Student: The site on this bacterial dolichyl-phosphate beta-glucosyltransferase mixes arginines and acidic residues with exposed hydrophobic side chains. How can a nanobody satisfy the charged groups while covering the greasy ones?

Target: MAELELSVVIPAYNEEKRLPRFLDDVLQRLQGRRCEVIVVDDGSQDQTRQVVLSRCSAHPNLRLIALQRNCGKGAAVRAGMLAAHGALRLFADADGATAIQELARLERAIQAGAQVAIGSREGEGTVVTASRLRRFLGRWFNRAVRLGAISGIRDTQCGFKLFTAEATQRLFGMAREDGFAFDVEVLYLGRKLGLRIDEVPVNWTEIAGSKVRLLRDGLRMLRSVMRIRARWRTGRYEGRERKATPATELTPA

Starting nanobody: DVQLVESGGGVVQPGGSLRLSCVASGYIFSYSAMGWYRQAPGKEREKVAHITSFGIATYADSAKGRFTISRDESKNTVYLQMNSLRPEDTAAYYCRALLPPFLIEYWGQGTLVTVSS

Predicted complex (target, then binder):
Amino acid sequence: MAELELSVVIPAYNEEKRLPRFLDDVLQRLQGRRCEVIVVDDGSQDQTRQVVLSRCSAHPNLRLIALQRNCGKGAAVRAGMLAAHGALRLFADADGATAIQELARLERAIQAGAQVAIGSREGEGTVVTASRLRRFLGRWFNRAVRLGAISGIRDTQCGFKLFTAEATQRLFGMAREDGFAFDVEVLYLGRKLGLRIDEVPVNWTEIAGSKVRLLRDGLRMLRSVMRIRARWRTGRYEGRERKATPATELTPA
Amino acid sequence: DVQLVESGGGVVQPGGSLRLSCVASGYIFSYSAMGWYRQAPGKEREKVAHITSFGIATYADSAKGRFTISRDESKNTVYLQMNSLRPEDTAAYYCRALLPPFLIEYWGQGTLVTVSS
Repeated sequence: MAELELSVVIPAYNEEKRLPRFLDDVLQRLQGRRCEVIVVDDGSQDQTRQVVLSRCSAHPNLRLIALQRNCGKGAAVRAGMLAAHGALRLFADADGATAIQELARLERAIQAGAQVAIGSREGEGTVVTASRLRRFLGRWFNRAVRLGAISGIRDTQCGFKLFTAEATQRLFGMAREDGFAFDVEVLYLGRKLGLRIDEVPVNWTEIAGSKVRLLRDGLRMLRSVMRIRARWRTGRYEGRERKATPATELTPA
Repeated sequence: DVQLVESGGGVVQPGGSLRLSCVASGYIFSYSAMGWYRQAPGKEREKVAHITSFGIATYADSAKGRFTISRDESKNTVYLQMNSLRPEDTAAYYCRALLPPFLIEYWGQGTLVTVSS
């Protein structure tokens, strides 16, 4: 059996409107490559699962993993990354904010020796003007994340990150964060384990979001950063307990 | 608070040069992507040049070959060197900062560049 070159993991929760275009772009762009595409449905209540299932018969390399309920983006990414078989493993947001064409930029970083290549949304892109409150909270949050967890990384939250198979197993095998802090956790662990992490500017398009969510998610992120640091300091990542999220791989047949 | 203060604008003859400066404060400058945008009367604001926090520069087609964006980390300043200026370069020029991970965008007040014979 030929070894898979690449796995693309797409976490999705209630993405019936945005996932079809992005998923079709991924499947088309990667035609001819030895790859798999894994959509991880994080307990969606809309047509997200049907979007994937309707495409499976035409795309034998498309897989769907369903979580029993909404468990969080970190849980969905971890489930897909650990189920992947590719030598390189990309996770990419379902909203299409970063086009699959940007993968080549990350692949070059891996070829140059990186074990993890993360997108940084500093390239060409459009930004929706943020409110004064979002600007204040975002600035404070960015300072706290950089001081509290990872200096030197500019964009921890880009939803476009490429890992070697070895880095995936080490990082997501240890990782425990289920929510949006999972990005910071994975990068923090990568730094602590001495993995080479390269940031790569990527082009992107911002998708508008709720201002209320920013405040709540920001406070949760700060608590999570402290929890991640505490786990490392007290040796709790070295335990035998491994986070496993109940999941079922679904097929159309 | 984040502030971006542009300077260096003025009136210049066609073929002349100007150097715009934008001094940033209130955040960690080395973590931002920076850009220059311009808006001529009656037109939409358009990108002129962009530079990542890693120093990678890109330019609009109208600026390529004539303008150079650069950054000085020690002075928290981004520059736009504008050479071979043309009347169509007449516009208000704005400094832009983009700060991940929440992609917060900041703008300066602008500096006016007038190219007239």

Tutor: We can examine that one replacement at a time, comparing each with the parent, the best design so far. All structures and binding effects here are computed, and none has been tested experimentally. Numbering is sequential along each chain, without antibody conventions.

Student: In the binder's CDR3, Phe102 rests against target Phe141 and Leu214, and its backbone hydrogen-bonds to Arg134. What happens to affinity with Phe102Leu?

Tutor: Predicted affinity falls. No reliable bound arrangement emerges, but the smaller leucine may cover this hydrophobic patch less well.

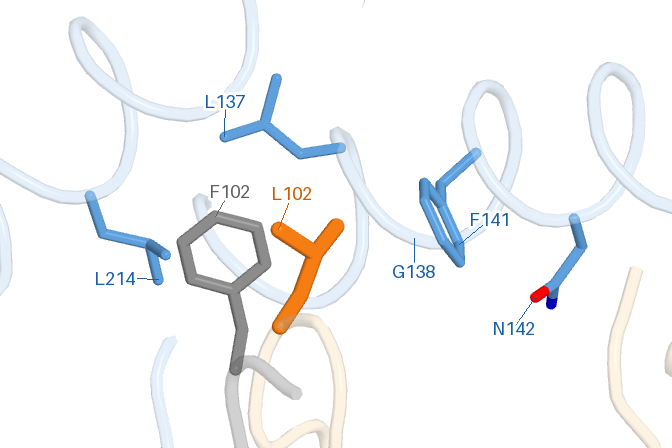
Phe102Leu near target Phe141 and Leu214, with the old side chain gray, the new one orange and target residues blue. The close-ups each come from a single predicted structure, whose polar contacts are dashed; a bond that most other predictions lack is treated as absent in the text.

Student: Ile56 in CDR2 grazes target Pro201. Does Ile56Trp leave the target more firmly bound?

Tutor: No, less firmly, by prediction. The binding geometry is uncertain; perhaps the bulky indole has no room here.

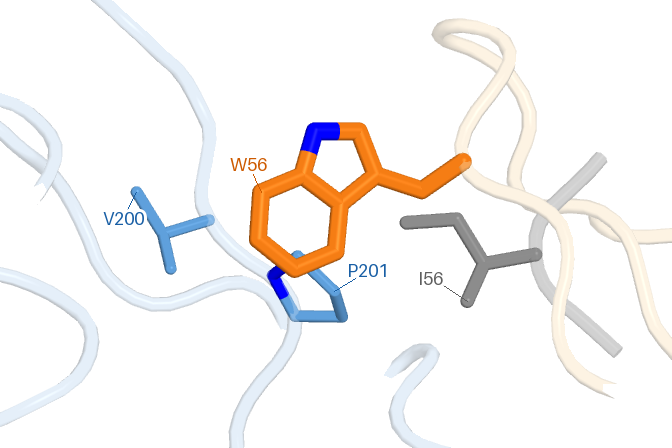
Ile56Trp beside target Val200 and Pro201.

Student: Leu99 in CDR3 only brushes target Asn142 and Arg146. How does Leu99Gln alter recognition?

Tutor: Predicted recognition is about the same. Glutamine touches both just as lightly, so its polarity probably matters little. The parent keeps leucine.

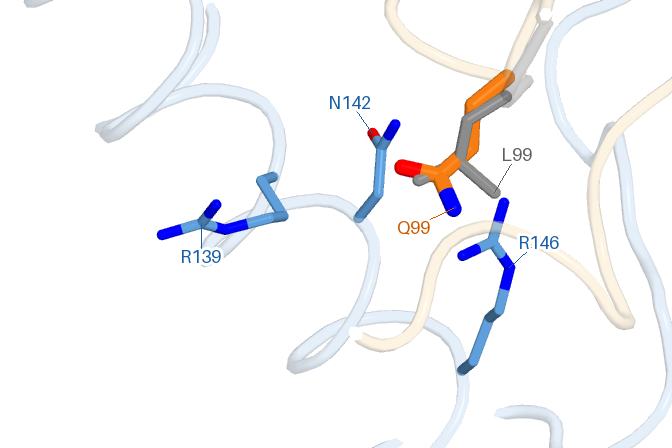
Leu99Gln near target Asn142 and Arg146.

Student: Pro101 in CDR3 contacts target Asn142, Asp155 and Gln157, with a backbone hydrogen bond to Arg121. Does Pro101Gln make a better or worse binder?

Tutor: A better binder, as modeled, and the new parent. Glutamine lies against target Phe141 and hydrogen-bonds to both the backbone and side chain of Thr156. Its amide likely satisfies polar groups that proline cannot. Other contacts shift too, with binder Tyr27 engaging target Asn142, Val145 and Arg146.

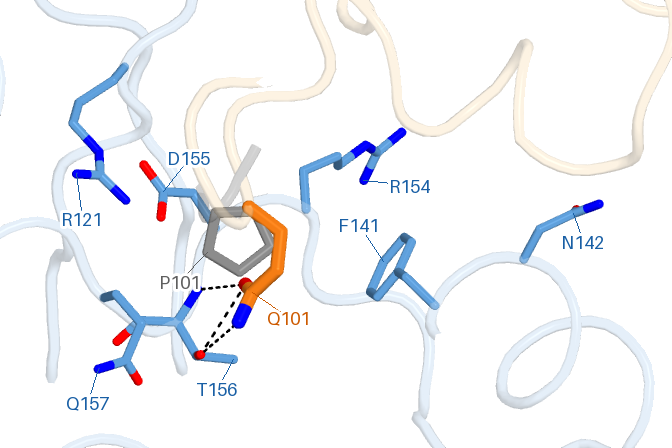
Pro101Gln among target Phe141, Asp155, Thr156 and Gln157.

Student: Leu98 in CDR3 sits against target Trp204. Would Leu98Tyr improve the binder?

Tutor: Probably not; the prediction is far worse. There is no dependable pose to inspect, but a longer, rigid ring with a hydroxyl may not fit where leucine does.

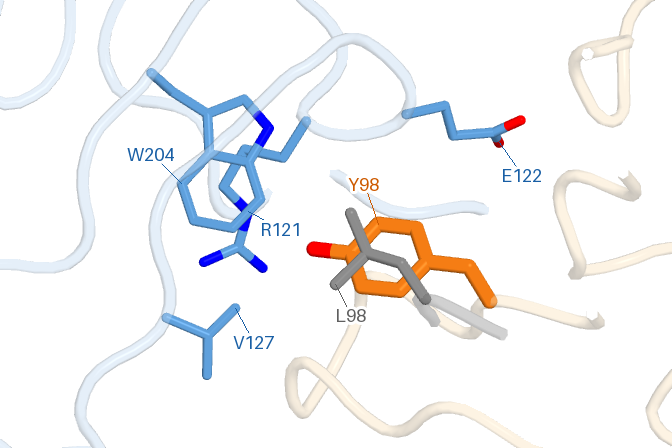
Leu98Tyr near target Arg121 and Trp204.

Student: In this parent, Phe102 leans on target Leu137. Does a Phe102Leu variant now hold on as well as its parent?

Tutor: No, it is predicted to hold on much less well. Leucine touches target Leu137 and Phe141 and makes a backbone hydrogen bond to Arg134, while binder Phe54 and Pro100 lose contact with target Arg154. The local contacts do not explain the drop, but two losses in different parents suggest the aromatic ring matters.

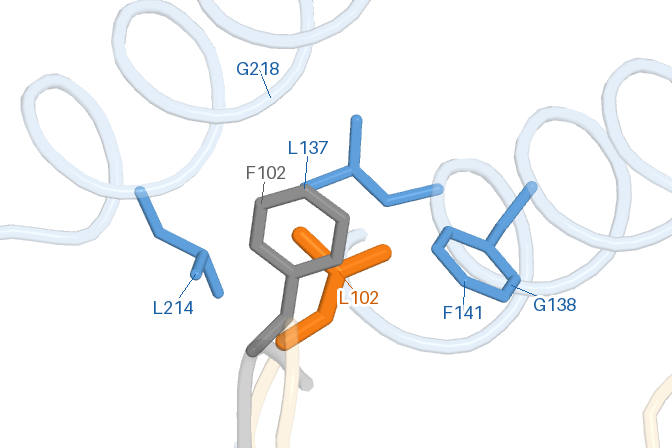
Phe102Leu beside target Leu137 and Phe141.

Student: Tyr106 in CDR3 skims target Arg135 and Gly138. What happens to affinity with Tyr106Trp?

Tutor: Computed affinity falls sharply. Tryptophan settles against target Gly138, but binder Gln101 loses its bond to the target's Thr156 backbone, and Tyr31 and Pro100 leave target Arg154. The larger ring may displace the loop.

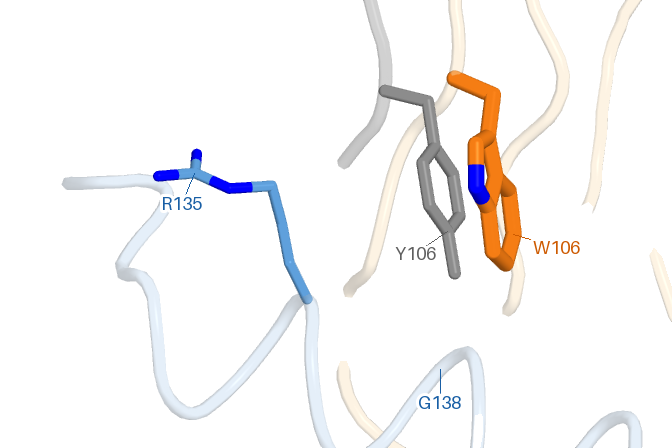
Tyr106Trp beside target Arg135 and Gly138.

Student: Pro100 in CDR3 nestles among target Arg121, Glu122, Arg154 and Asp155, its backbone hydrogen-bonded to Arg121. Is the target held more firmly with Pro100Val?

Tutor: No, the model has it held less firmly. Valine keeps most of those contacts but no longer packs against Arg154, and binder Thr52 and Ile56 lose target Pro201. Proline's ring probably helps fix the loop's shape.

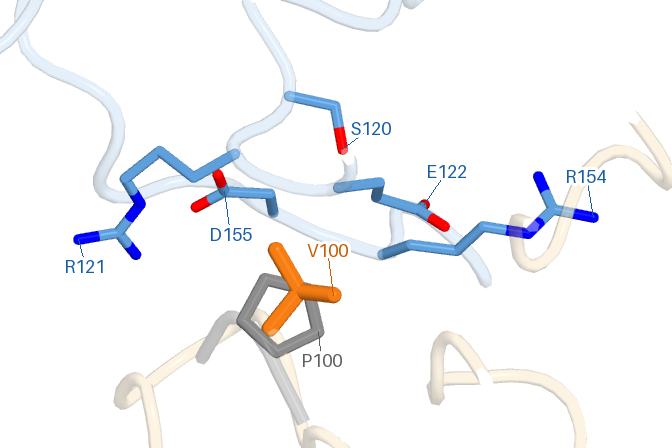
Pro100Val among target Arg121, Glu122, Arg154 and Asp155.

Student: Ser30 in CDR1 hydrogen-bonds through its backbone to target Arg154. How does Ser30Trp change recognition?

Tutor: Modeled recognition is essentially unchanged, so serine stays. Tryptophan lies against target Gly152 and Arg154, perhaps just making up for the hydrogen bond, which disappears.

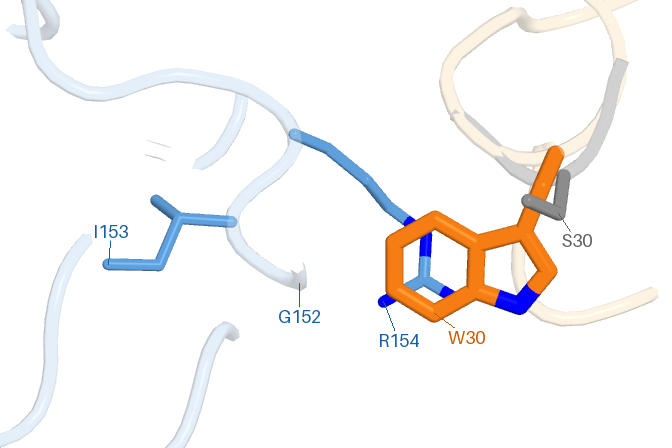
Ser30Trp beside target Gly152, Ile153 and Arg154.

Student: Thr52 in CDR2 touches target Glu122 and Pro201. Is the binder better or worse with Thr52Arg?

Tutor: Much worse, according to the prediction, with no trustworthy pose. Arginine could in principle pair with the glutamate, but it may be too long for a space that suits threonine.

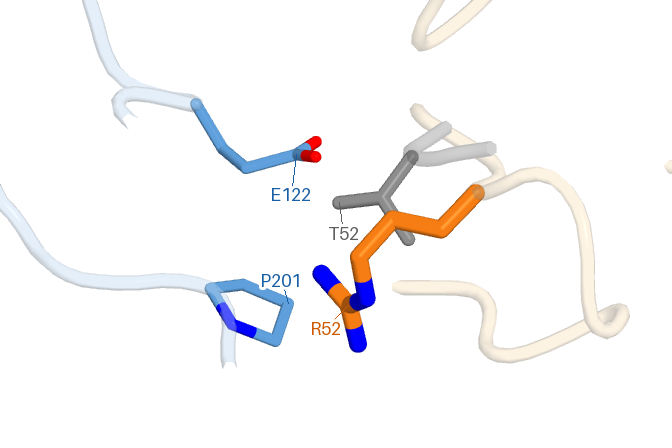
Thr52Arg near target Glu122 and Pro201.

Student: Leu103 in CDR3 presses on target Arg121 and Trp204, and its backbone hydrogen-bonds to Arg134. Would Leu103Ala help?

Tutor: Probably not; it looks far worse in the model, and the binding mode is unclear. A lone methyl group presumably leaves a gap against the tryptophan and the arginine's hydrocarbon stem.

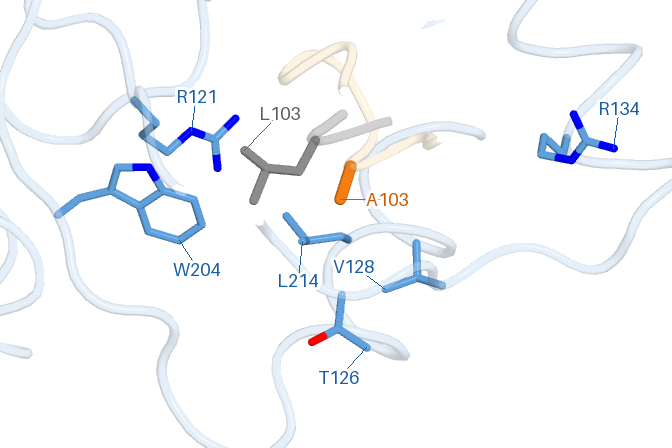
Leu103Ala near target Arg121, Arg134 and Trp204.

Student: Thr58 in CDR2 hydrogen-bonds to target Glu124. Does the Thr58Asn variant hold on as well?

Tutor: Yes, and it is predicted to hold on even better, so it becomes the parent. Asparagine makes only glancing contact with Glu124. Meanwhile binder Tyr27 gives up target Val145, Arg146 and its bond to Asn142, and hydrogen-bonds to the Gly138 backbone. These contacts do not clearly explain the gain.

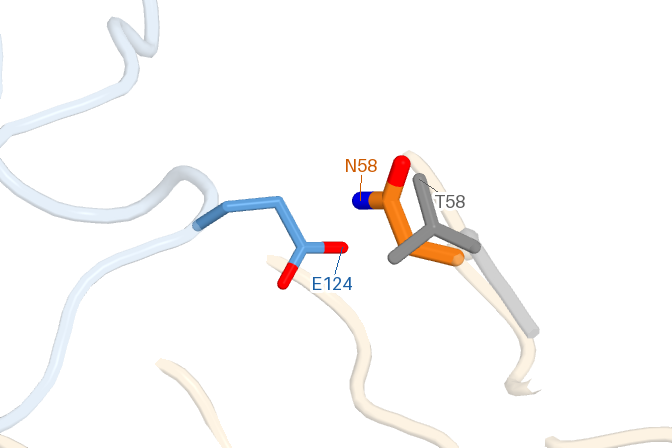
Thr58Asn beside target Glu124.

Student: Ile104 in CDR3 lies against target Arg134 and Arg135. What does Ile104Lys do to affinity?

Tutor: Expected affinity falls. Lysine retains only a light touch on Arg135, and binder Tyr27 loses its bond to target Gly138. Isoleucine can pack along arginine stems, whereas lysine's positive charge is probably repelled.

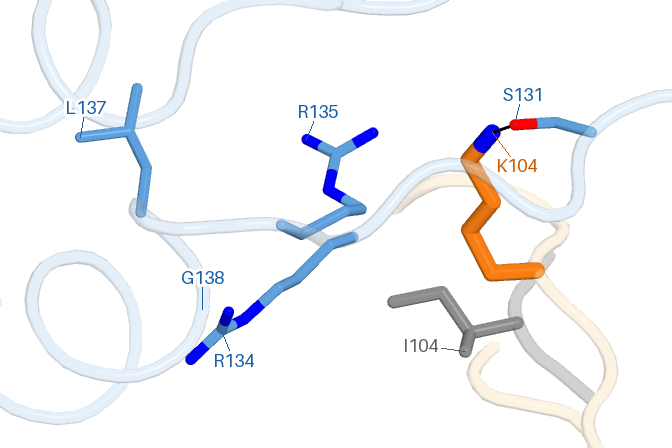
Ile104Lys near target Arg134 and Arg135.

Student: His50 in CDR2 hydrogen-bonds to the backbone of target Glu122. Does His50Ser give a firmer grip?

Tutor: No, the predicted grip is weaker. Serine makes no lasting contact with the target, likely because it is too short to reach.

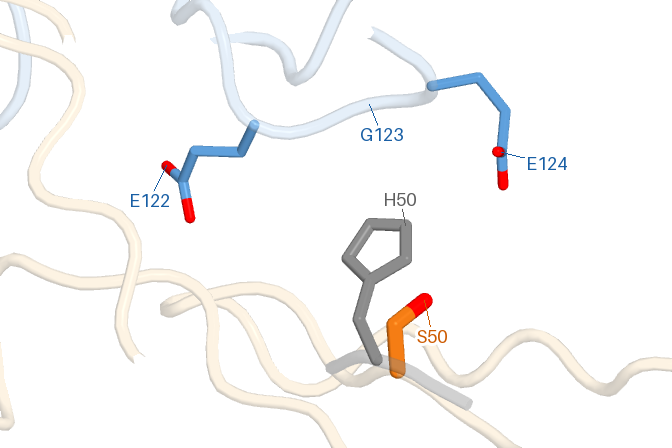
His50Ser near target Glu122, Gly123 and Glu124.

Student: Which design comes out best overall?

Tutor: The one carrying Pro101Gln and Thr58Asn. It is predicted to bind far better than the starting nanobody, though confidence in its interface is only moderate.

Final design: DVQLVESGGGVVQPGGSLRLSCVASGYIFSYSAMGWYRQAPGKEREKVAHITSFGIANYADSAKGRFTISRDESKNTVYLQMNSLRPEDTAAYYCRALLPQFLIEYWGQGTLVTVSS

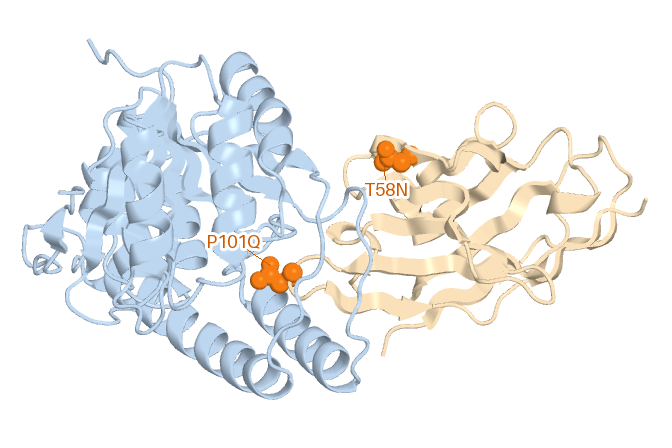
The final complex, with the target pale blue, the binder pale orange and side chains that differ from the start as orange spheres.

Student: So what does this target want from a binder?

Tutor: The predictions favor a closely fitted, largely hydrophobic CDR3: Leu98 and Leu103 against target Trp204, aromatic Phe102 against target Leu137 and Phe141, and uncharged Ile104 along target Arg134 and Arg135. They also favor rigid Pro100, followed by Gln101 offering hydrogen bonds to target Thr156.

In CDR2, they favor His50 reaching the target's Glu122 backbone, compact Thr52, and asparagine over threonine at 58. Binder Tyr31, Ser53 and Phe54 surround target Arg154, and Lys47 forms a salt bridge with target Glu124, though no trial probes those four. Binder positions 30 and 99 tolerate the replacements tried.

The predictions argue against bulkier side chains at binder positions 52, 56, 98 and 106, smaller ones at 50, 102 and 103, and positive charge at 104.